# Antibody loops against a GreA/GreB domain protein

The target is a transcription elongation factor GreA/GreB C-terminal domain-containing protein from Candidatus Omnitrophota.

Target sequence: MCIIKKSDYRRIKELIIGYEAGSFPDRQTKKRILFLKEKLNKAKKVDDASLGLVDIVYLNSAVRFKNISTAEEKEYLFVIPKIECKELGRVSVLSNLGIALLGHKKGDTVEVKEFDGSKYSVQILKIQPTSELWIKRLEQYI

Starting antibody Fv: VH: EVQLVESGGGLVQPGGSLRLSCAASGFTFSDSAMVWVRQAPGKGLEWVAFISDDGRSTYYADTMKGRFTISRDNSKNTLYLQMNSLRAEDTAVYYCTRDNLDTELLDVWGQGTLVTVSS VL: DIQMTQSPSSLSASVGDRVTITCSASSSVKPVYWYQQKPGKSPKPWIYRTSNLESGVPSRFSGSGSGTDFTLTISSLQPEDFATYYCQHLWLFRRTFGQGTKVEIK

The two are predicted to dock like this:
Amino acid sequence: MCIIKKSDYRRIKELIIGYEAGSFPDRQTKKRILFLKEKLNKAKKVDDASLGLVDIVYLNSAVRFKNISTAEEKEYLFVIPKIECKELGRVSVLSNLGIALLGHKKGDTVEVKEFDGSKYSVQILKIQPTSELWIKRLEQYI
Amino acid sequence: EVQLVESGGGLVQPGGSLRLSCAASGFTFSDSAMVWVRQAPGKGLEWVAFISDDGRSTYYADTMKGRFTISRDNSKNTLYLQMNSLRAEDTAVYYCTRDNLDTELLDVWGQGTLVTVSS
Amino acid sequence: DIQMTQSPSSLSASVGDRVTITCSASSSVKPVYWYQQKPGKSPKPWIYRTSNLESGVPSRFSGSGSGTDFTLTISSLQPEDFATYYCQHLWLFRRTFGQGTKVEIK
Repeated sequence: MCIIKKSDYRRIKELIIGYEAGSFPDRQTKKRILFLKEKLNKAKKVDDASLGLVDIVYLNSAVRFKNISTAEEKEYLFVIPKIECKELGRVSVLSNLGIALLGHKKGDTVEVKEFDGSKYSVQILKIQPTSELWIKRLEQYI
Repeated sequence: EVQLVESGGGLVQPGGSLRLSCAASGFTFSDSAMVWVRQAPGKGLEWVAFISDDGRSTYYADTMKGRFTISRDNSKNTLYLQMNSLRAEDTAVYYCTRDNLDTELLDVWGQGTLVTVSS
Repeated sequence: DIQMTQSPSSLSASVGDRVTITCSASSSVKPVYWYQQKPGKSPKPWIYRTSNLESGVPSRFSGSGSGTDFTLTISSLQPEDFATYYCQHLWLFRRTFGQGTKVEIK
């Protein structure tokens, strides 16, 4: 079961609406958006003030995780597409990985399905907040 | 002019504690993330810690984890580094630095303050 | 996890020489950042995102590279360029420096 903050739900819906108002850039993006919409529909929406859920993956959280098969650990910040920079560790919340992890808890093992049909599993190790002002300033520069 | 001035360094015994301060002036301190970097005598640069502009997000080098605490007081334009359980290998010049959002460089550096851990 | 190894550790060169400093990462990285430090002074920001010169950096400096291998090049060395140069990797908010390359007068 996934838990999503109401503020994240609203903001991610705004991103989806923006994509749907224009042409999707490719079929893979369309598939990701459809999967994300299903996930948002099924998720439990909680008030942001319900602070007992600091250990869930949310928009603008830094998430450390481990690939179960390879034992490789990585840490990504999950952001809106506009400020994605994979080389610096910022990954779109609309990526396959971002969509898979969104709303999951620290300690969860999550399956990620790629478009080629391959699958892998990751375990969420740590979740940290990021400055909202810092994110806003990045969005304004790009 | 933009300035960062470190203070609080000195001689301390192994196992001791020390608190470094960094006074910021010439820019809006509360808008900038800040970083501590250290340099052992005759050695290279080593990242120590990061703190976000609002102080809510902190990151530490693995070797300092649990012993060092980065903090800030935006009302006083001051960055801090609390160092506990000090070891000989912590002997270094400690630099206060500013993170530049546009370039990702550490664009402003203080003069550094020397910490010597010796019996 | 990422280690940054600079080569050479030091070099001696004459004014006017072309100097190349190499930075190698233990795994694929991009971009890389560079700092200049003179003896007894704090480091200065120098090159960002592999190839962009910080304001005030002379045009004789350039940066390039991709994957695991990056370079800083000085096309015609000047007296004020004798310093130690550090490369740096950035991942989110974590920074990893190379060990430095000292450029000395021959």

Numbering is sequential along each chain and follows no antibody scheme. Binder residues are marked VH or VL, and unmarked residues belong to the target. Structures and effects on binding are all computed rather than measured, with each verdict reflecting how a structure prediction model rates the interface.

In the starting complex, CDR-L3 lies against the Glu75–Leu77 strand and nearby Leu88. CDR-H2 follows the stretch from Gln128 to Ser131, while CDR-H3 meets a helical surface bearing Trp134, Arg137, Leu138 and Tyr141.

## CDR-L3 and the surrounding loops

Variant 1. What happens when VH aspartate 53 to isoleucine, VH leucine 101 to phenylalanine, VL tryptophan 91 to glutamine and VL leucine 92 to isoleucine are combined?

Prediction: The variant ranks far worse, and the starting design stays. Originally, VH Asp53 hydrogen-bonds to Ser131, VH Leu101 rests on the helix, and VL Trp91 and VL Leu92 hydrogen-bond to the backbones of Glu75 and Leu88, respectively. The model cannot place the variant reliably, and no single substitution can be blamed.

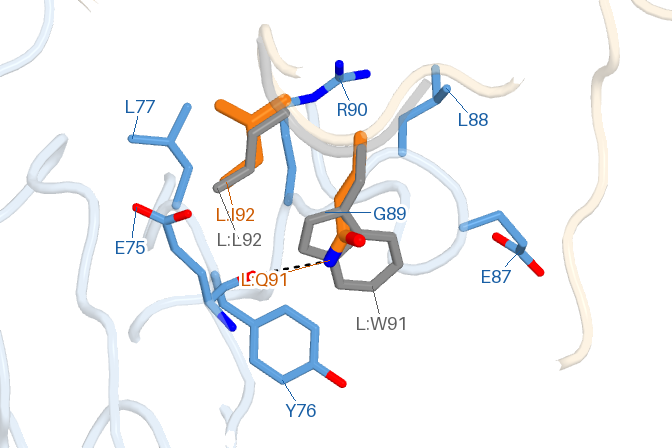
VL leucine 92 to isoleucine and tryptophan 91 to glutamine near Glu75–Leu77 and Glu87–Arg90, with old side chains gray, new ones orange and target residues blue. Here and below, any dashes link polar atoms that lie close in one sampled model; the description keeps to bonds found in a majority of the models.

Variant 2. How does VL tyrosine 33 to glutamate, in CDR-L1, fare?

Prediction: It is far less likely to bind, by the model, and is dropped. VL Tyr33 only grazes Leu88, yet the variant has no dependable pose. A charge may be costly beside this nonpolar residue, or the ring may support neighbouring binder loops.

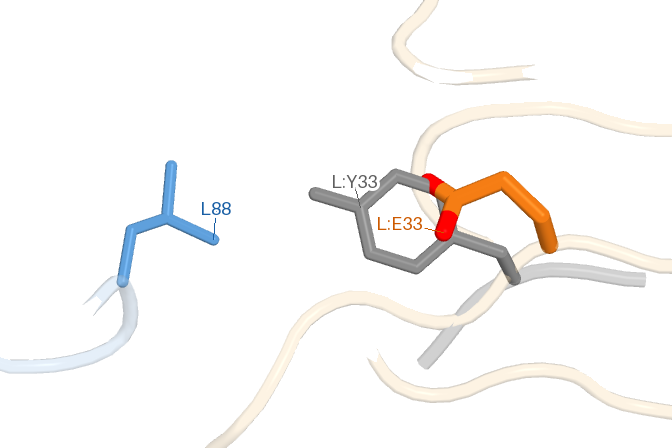
VL tyrosine 33 to glutamate beside Leu88.

Variant 3. What follows from VH aspartate 31 to serine, VH serine 52 to methionine, VL leucine 90 to tyrosine and VL tryptophan 91 to arginine together?

Prediction: The modelled interaction gets stronger, and all four carry forward. VH Ser52 scarcely reaches Ser131, whereas the longer, nonpolar VH Met52 lies against Thr130, Ser131 and Trp134. VH Ser31 keeps the backbone hydrogen bond to Arg137, and VL Tyr90 still covers Leu88. VL Arg91 gives up contact with Glu87 but retains the bond to the Glu75 backbone and the packing with Tyr76, Leu88 and Gly89. The methionine's added surface is a plausible contributor, though this variant cannot separate the four.

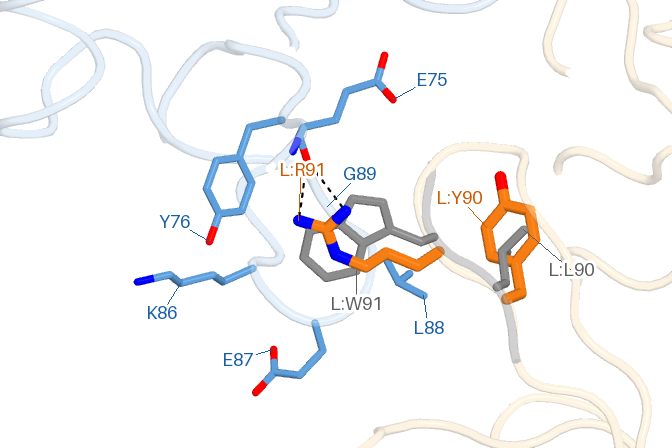
VL tryptophan 91 to arginine and leucine 90 to tyrosine near Glu75, Tyr76 and Lys86–Gly89.

Variant 4. What does VL leucine 92 to phenylalanine do in CDR-L3?

Prediction: It is expected to reduce affinity sharply against the best design so far, so leucine stays. VL Leu92 nestles among Glu75, Tyr76, Leu77 and Gly89 while its backbone pairs with that of Leu88. Phenylalanine yields no trustworthy complex, suggesting that the ring is too bulky for this space.

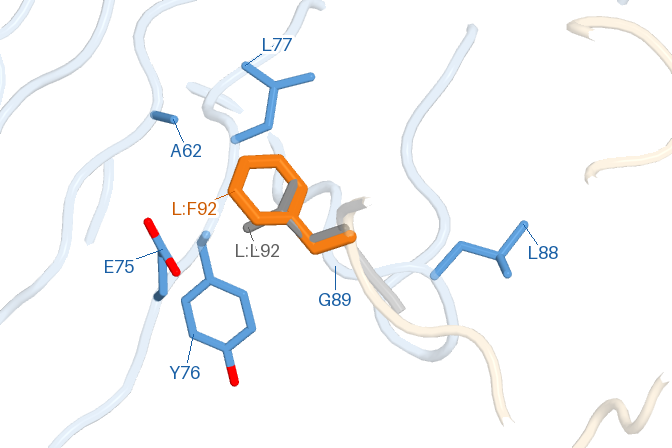
VL leucine 92 to phenylalanine among Ala62, Glu75–Leu77, Leu88 and Gly89.

## The VH loops along Gln128 to Trp134

Variant 5. How does the model respond to VH methionine 52 to glutamate, in CDR-H2?

Prediction: The variant ranks far worse, and methionine is kept. Packing against Thr130, Ser131 and Trp134 gives way to an uncertain placement of the binder. Glutamate is similar in length, so the likely problem is the cost of stripping water from a carboxylate beside the tryptophan ring.

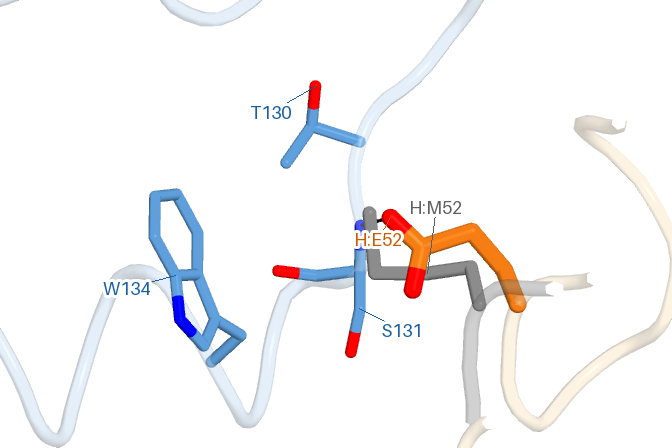
VH methionine 52 to glutamate beside Thr130, Ser131 and Trp134.

Variant 6. What about its neighbour, with VH aspartate 53 to tyrosine?

Prediction: The modelled interaction gets weaker, and aspartate remains. Tyrosine leans on Ser131 but loses the hydrogen bond to it. The bond from VH Ser31 to Arg137 also goes, as does packing by VH Met52 on Thr130 and VH Asp54 on Ser131, while VH Asp102 gains a salt bridge to Arg137. A short hydrogen-bond acceptor seems to suit Ser131 better than a large ring.

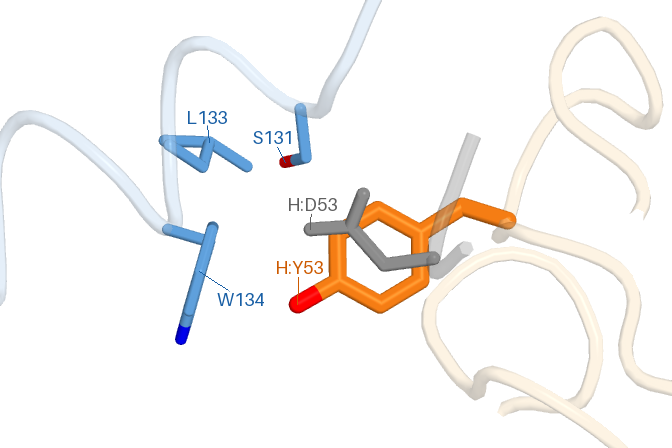
VH aspartate 53 to tyrosine near Ser131, Leu133 and Trp134.

Variant 7. Where does VH aspartate 99 to methionine, in CDR-H3, rank?

Prediction: It ranks about level with the best design so far and is not adopted. Methionine settles against Trp134, which aspartate only brushes, but VH Met52 loses its own contact there. The VH Ser31 bond and VH Asp54 packing again disappear as the VH Asp102 salt bridge forms. The gains and losses may simply cancel.

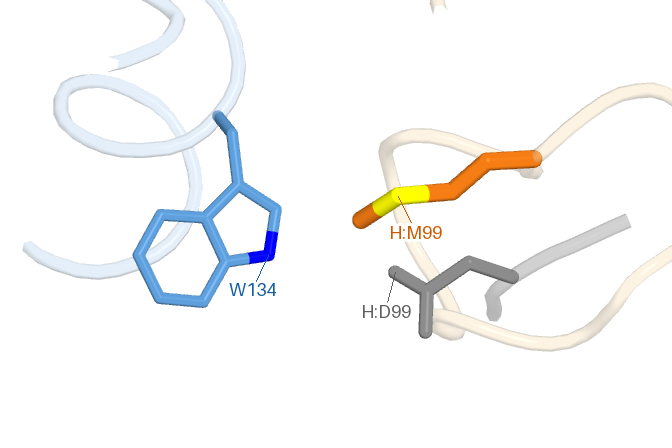
VH aspartate 99 to methionine beside Trp134.

Variant 8. What is the effect of VH tyrosine 59 to alanine, in CDR-H2?

Prediction: It underperforms in silico, so tyrosine stays. The ring lightly touches Ala62, Glu75 and Gln128, while alanine makes no lasting contact. VL Phe93 gains Ala62, but VH Met52 leaves Ser131 and VL Arg94 loses its salt bridge to Glu75. The tyrosine may therefore help position other interface residues.

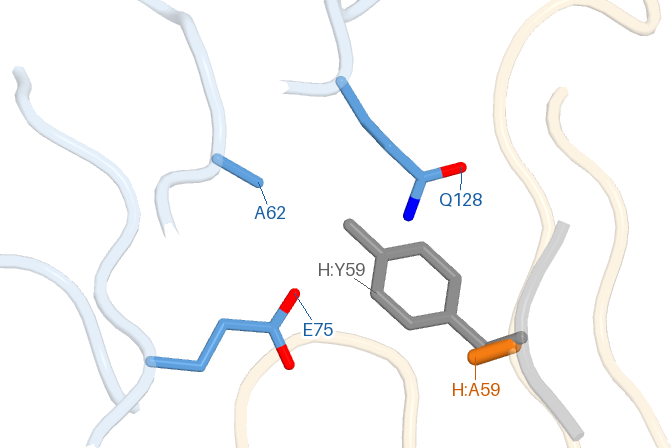
VH tyrosine 59 to alanine near Ala62, Glu75 and Gln128.

## The VL loops at Trp134 and Leu88

Variant 9. How does VL phenylalanine 93 to isoleucine, in CDR-L3, compare?

Prediction: By the model it is much less likely to bind, and it is discarded. VL Phe93 rests against Trp134, and with isoleucine no convincing pose emerges. Both are hydrophobic, which suggests that the ring's reach or flat face matters.

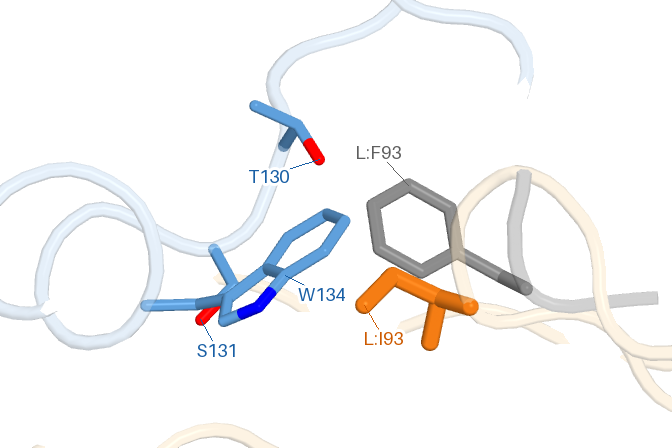
VL phenylalanine 93 to isoleucine near Thr130, Ser131 and Trp134.

Variant 10. What comes of VL leucine 92 to threonine?

Prediction: Expected affinity is essentially unchanged, and leucine is retained. Threonine loses packing with Tyr76, Leu77 and Gly89, but keeps the backbone pairing with Leu88, still touches Glu75 and adds a hydrogen bond to its backbone. VH Tyr59 also closes on Glu75, and the surrounding shifts of variant 7 recur. A smaller residue apparently fits here, with a polar bond perhaps repaying the lost packing.

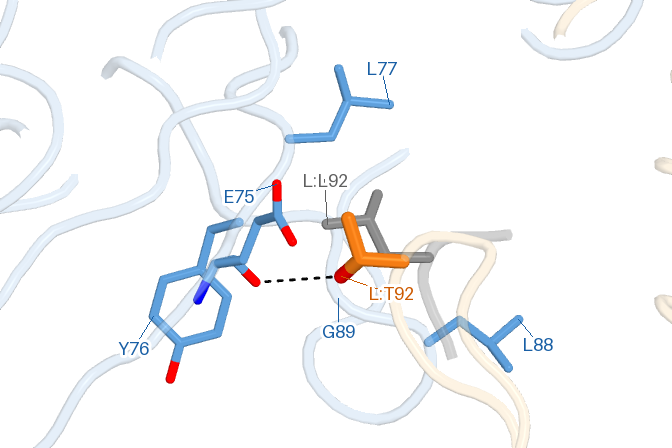
VL leucine 92 to threonine among Glu75–Leu77, Leu88 and Gly89.

Variant 11. How does VL tyrosine 33 to lysine perform?

Prediction: It ranks worse and is set aside. The faint touch on Leu88 disappears, and lysine finds no stable target partner. The shifts elsewhere match those of the neutral variant 7, so they hardly explain the drop. Since both charges underperform here, glutamate more severely, the position seems to prefer its uncharged ring.

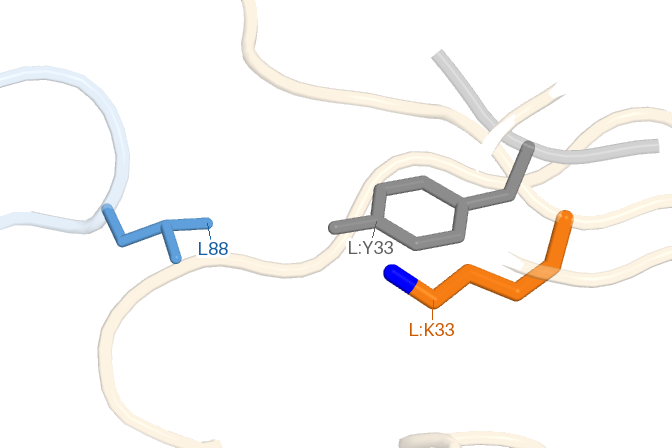
VL tyrosine 33 to lysine beside Leu88.

## CDR-H3 and the wider interface

Variant 12. What does VH leucine 101 to phenylalanine do on its own?

Prediction: It is expected to enhance affinity, and the variant becomes the best design so far. Phenylalanine meets Trp134, Arg137 and Leu138 just as leucine does, while VH Asp102 loosens from Tyr141 and VL Pro31 from Leu88. These contacts do not explain the gain, though a broader ring may cover the helix more fully. The same substitution appears in variant 1, so a poor combination can contain a change that helps in another setting.

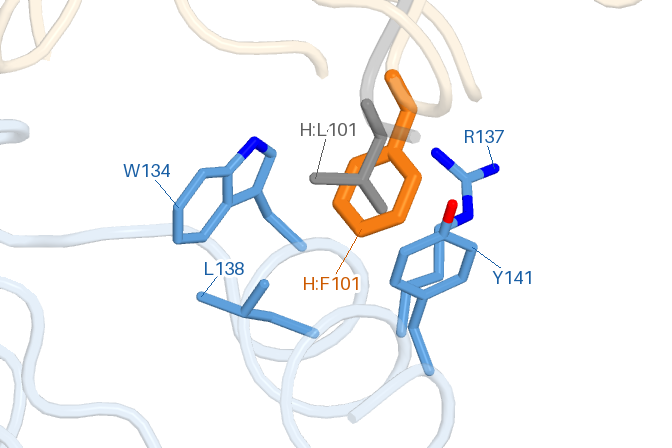
VH leucine 101 to phenylalanine against Trp134, Arg137, Leu138 and Tyr141.

Variant 13. What results from combining VH serine 57 to arginine with VL leucine 92 to isoleucine, VL phenylalanine 93 to tryptophan and VL arginine 94 to tryptophan?

Prediction: The modelled interaction gets far weaker, and none is kept. Beforehand, VH Ser57 hydrogen-bonds to the Pro129 backbone, VL Leu92 lies on the Glu75 strand, VL Phe93 meets Trp134 and VL Arg94 forms a salt bridge with Glu75. The new pose is too uncertain to read. Crowding or loss of the charge pair could be responsible. VL Ile92 also features in variant 1, but is never tested alone.

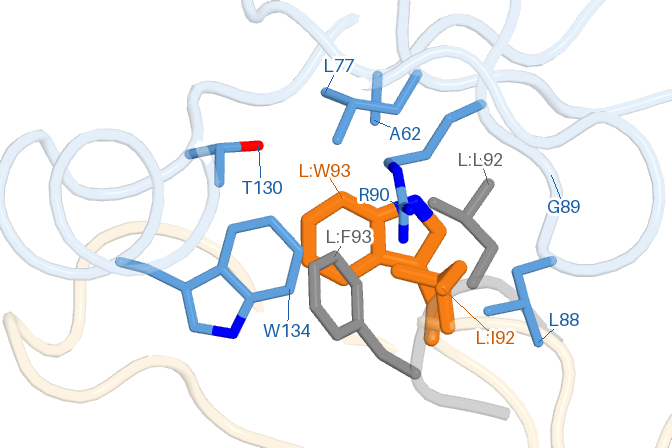
VL leucine 92 to isoleucine and phenylalanine 93 to tryptophan, overlaid on the earlier design's pose near Leu77, Leu88 and Trp134.

Variant 14. How does VH aspartate 102 to glutamate, in CDR-H3, fare?

Prediction: It outperforms the best design so far in silico and is kept. Aspartate only skims Tyr141, whereas glutamate lies against it, probably because the extra methylene adds reach without altering charge. VL Arg94 also no longer sits close to the like-charged Arg64, which may relieve some repulsion.

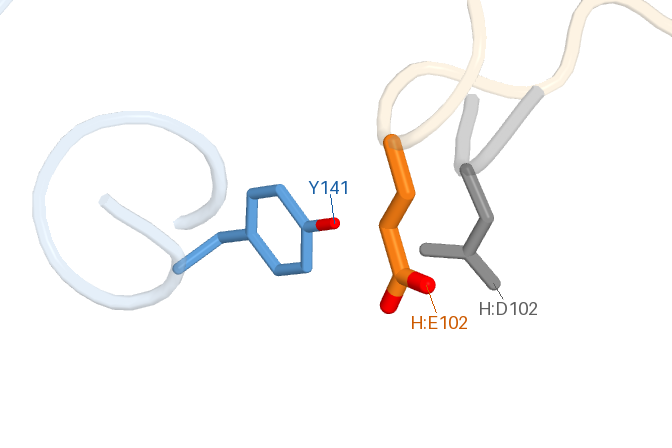
VH aspartate 102 to glutamate beside Tyr141.

## The whole interface

The overall best design combines the substitutions of variants 3, 12 and 14. It ranks far better than the start, and its interface is predicted with confidence.

Final sequence: VH: EVQLVESGGGLVQPGGSLRLSCAASGFTFSSSAMVWVRQAPGKGLEWVAFIMDDGRSTYYADTMKGRFTISRDNSKNTLYLQMNSLRAEDTAVYYCTRDNFETELLDVWGQGTLVTVSS VL: DIQMTQSPSSLSASVGDRVTITCSASSSVKPVYWYQQKPGKSPKPWIYRTSNLESGVPSRFSGSGSGTDFTLTISSLQPEDFATYYCQHYRLFRRTFGQGTKVEIK

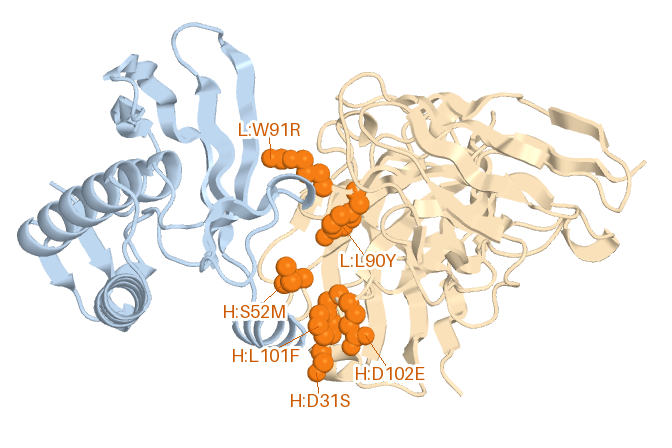
The final complex, with the target pale blue, the binder pale orange and side chains that differ from the start as orange spheres.

On the helix, the predictions favor aromatic surface and reach. VH Phe101 spans Trp134, Arg137, Leu138 and Tyr141, VL Phe93 meets Trp134, and VH Glu102 extends to Tyr141. Along Gln128 to Ser131, they favor nonpolar VH Met52 beside a short hydrogen-bonding VH Asp53, with VH Ser57 and VH Thr58 supplying further hydrogen bonds.

Around Glu75 and Leu88, the favored design uses VL Tyr90 for packing, VL Arg91 for a bond to the target backbone and VL Arg94 for a salt bridge. VL position 92 accepts leucine or threonine, both of which preserve the backbone pairing with Leu88.

The predictions disfavor large rings at VL 92 and VH 53, glutamate at VH 52, either charge at VL 33, and removal of the rings at VL 93 and VH 59. Even tyrosines that hardly reach the target can be worth keeping.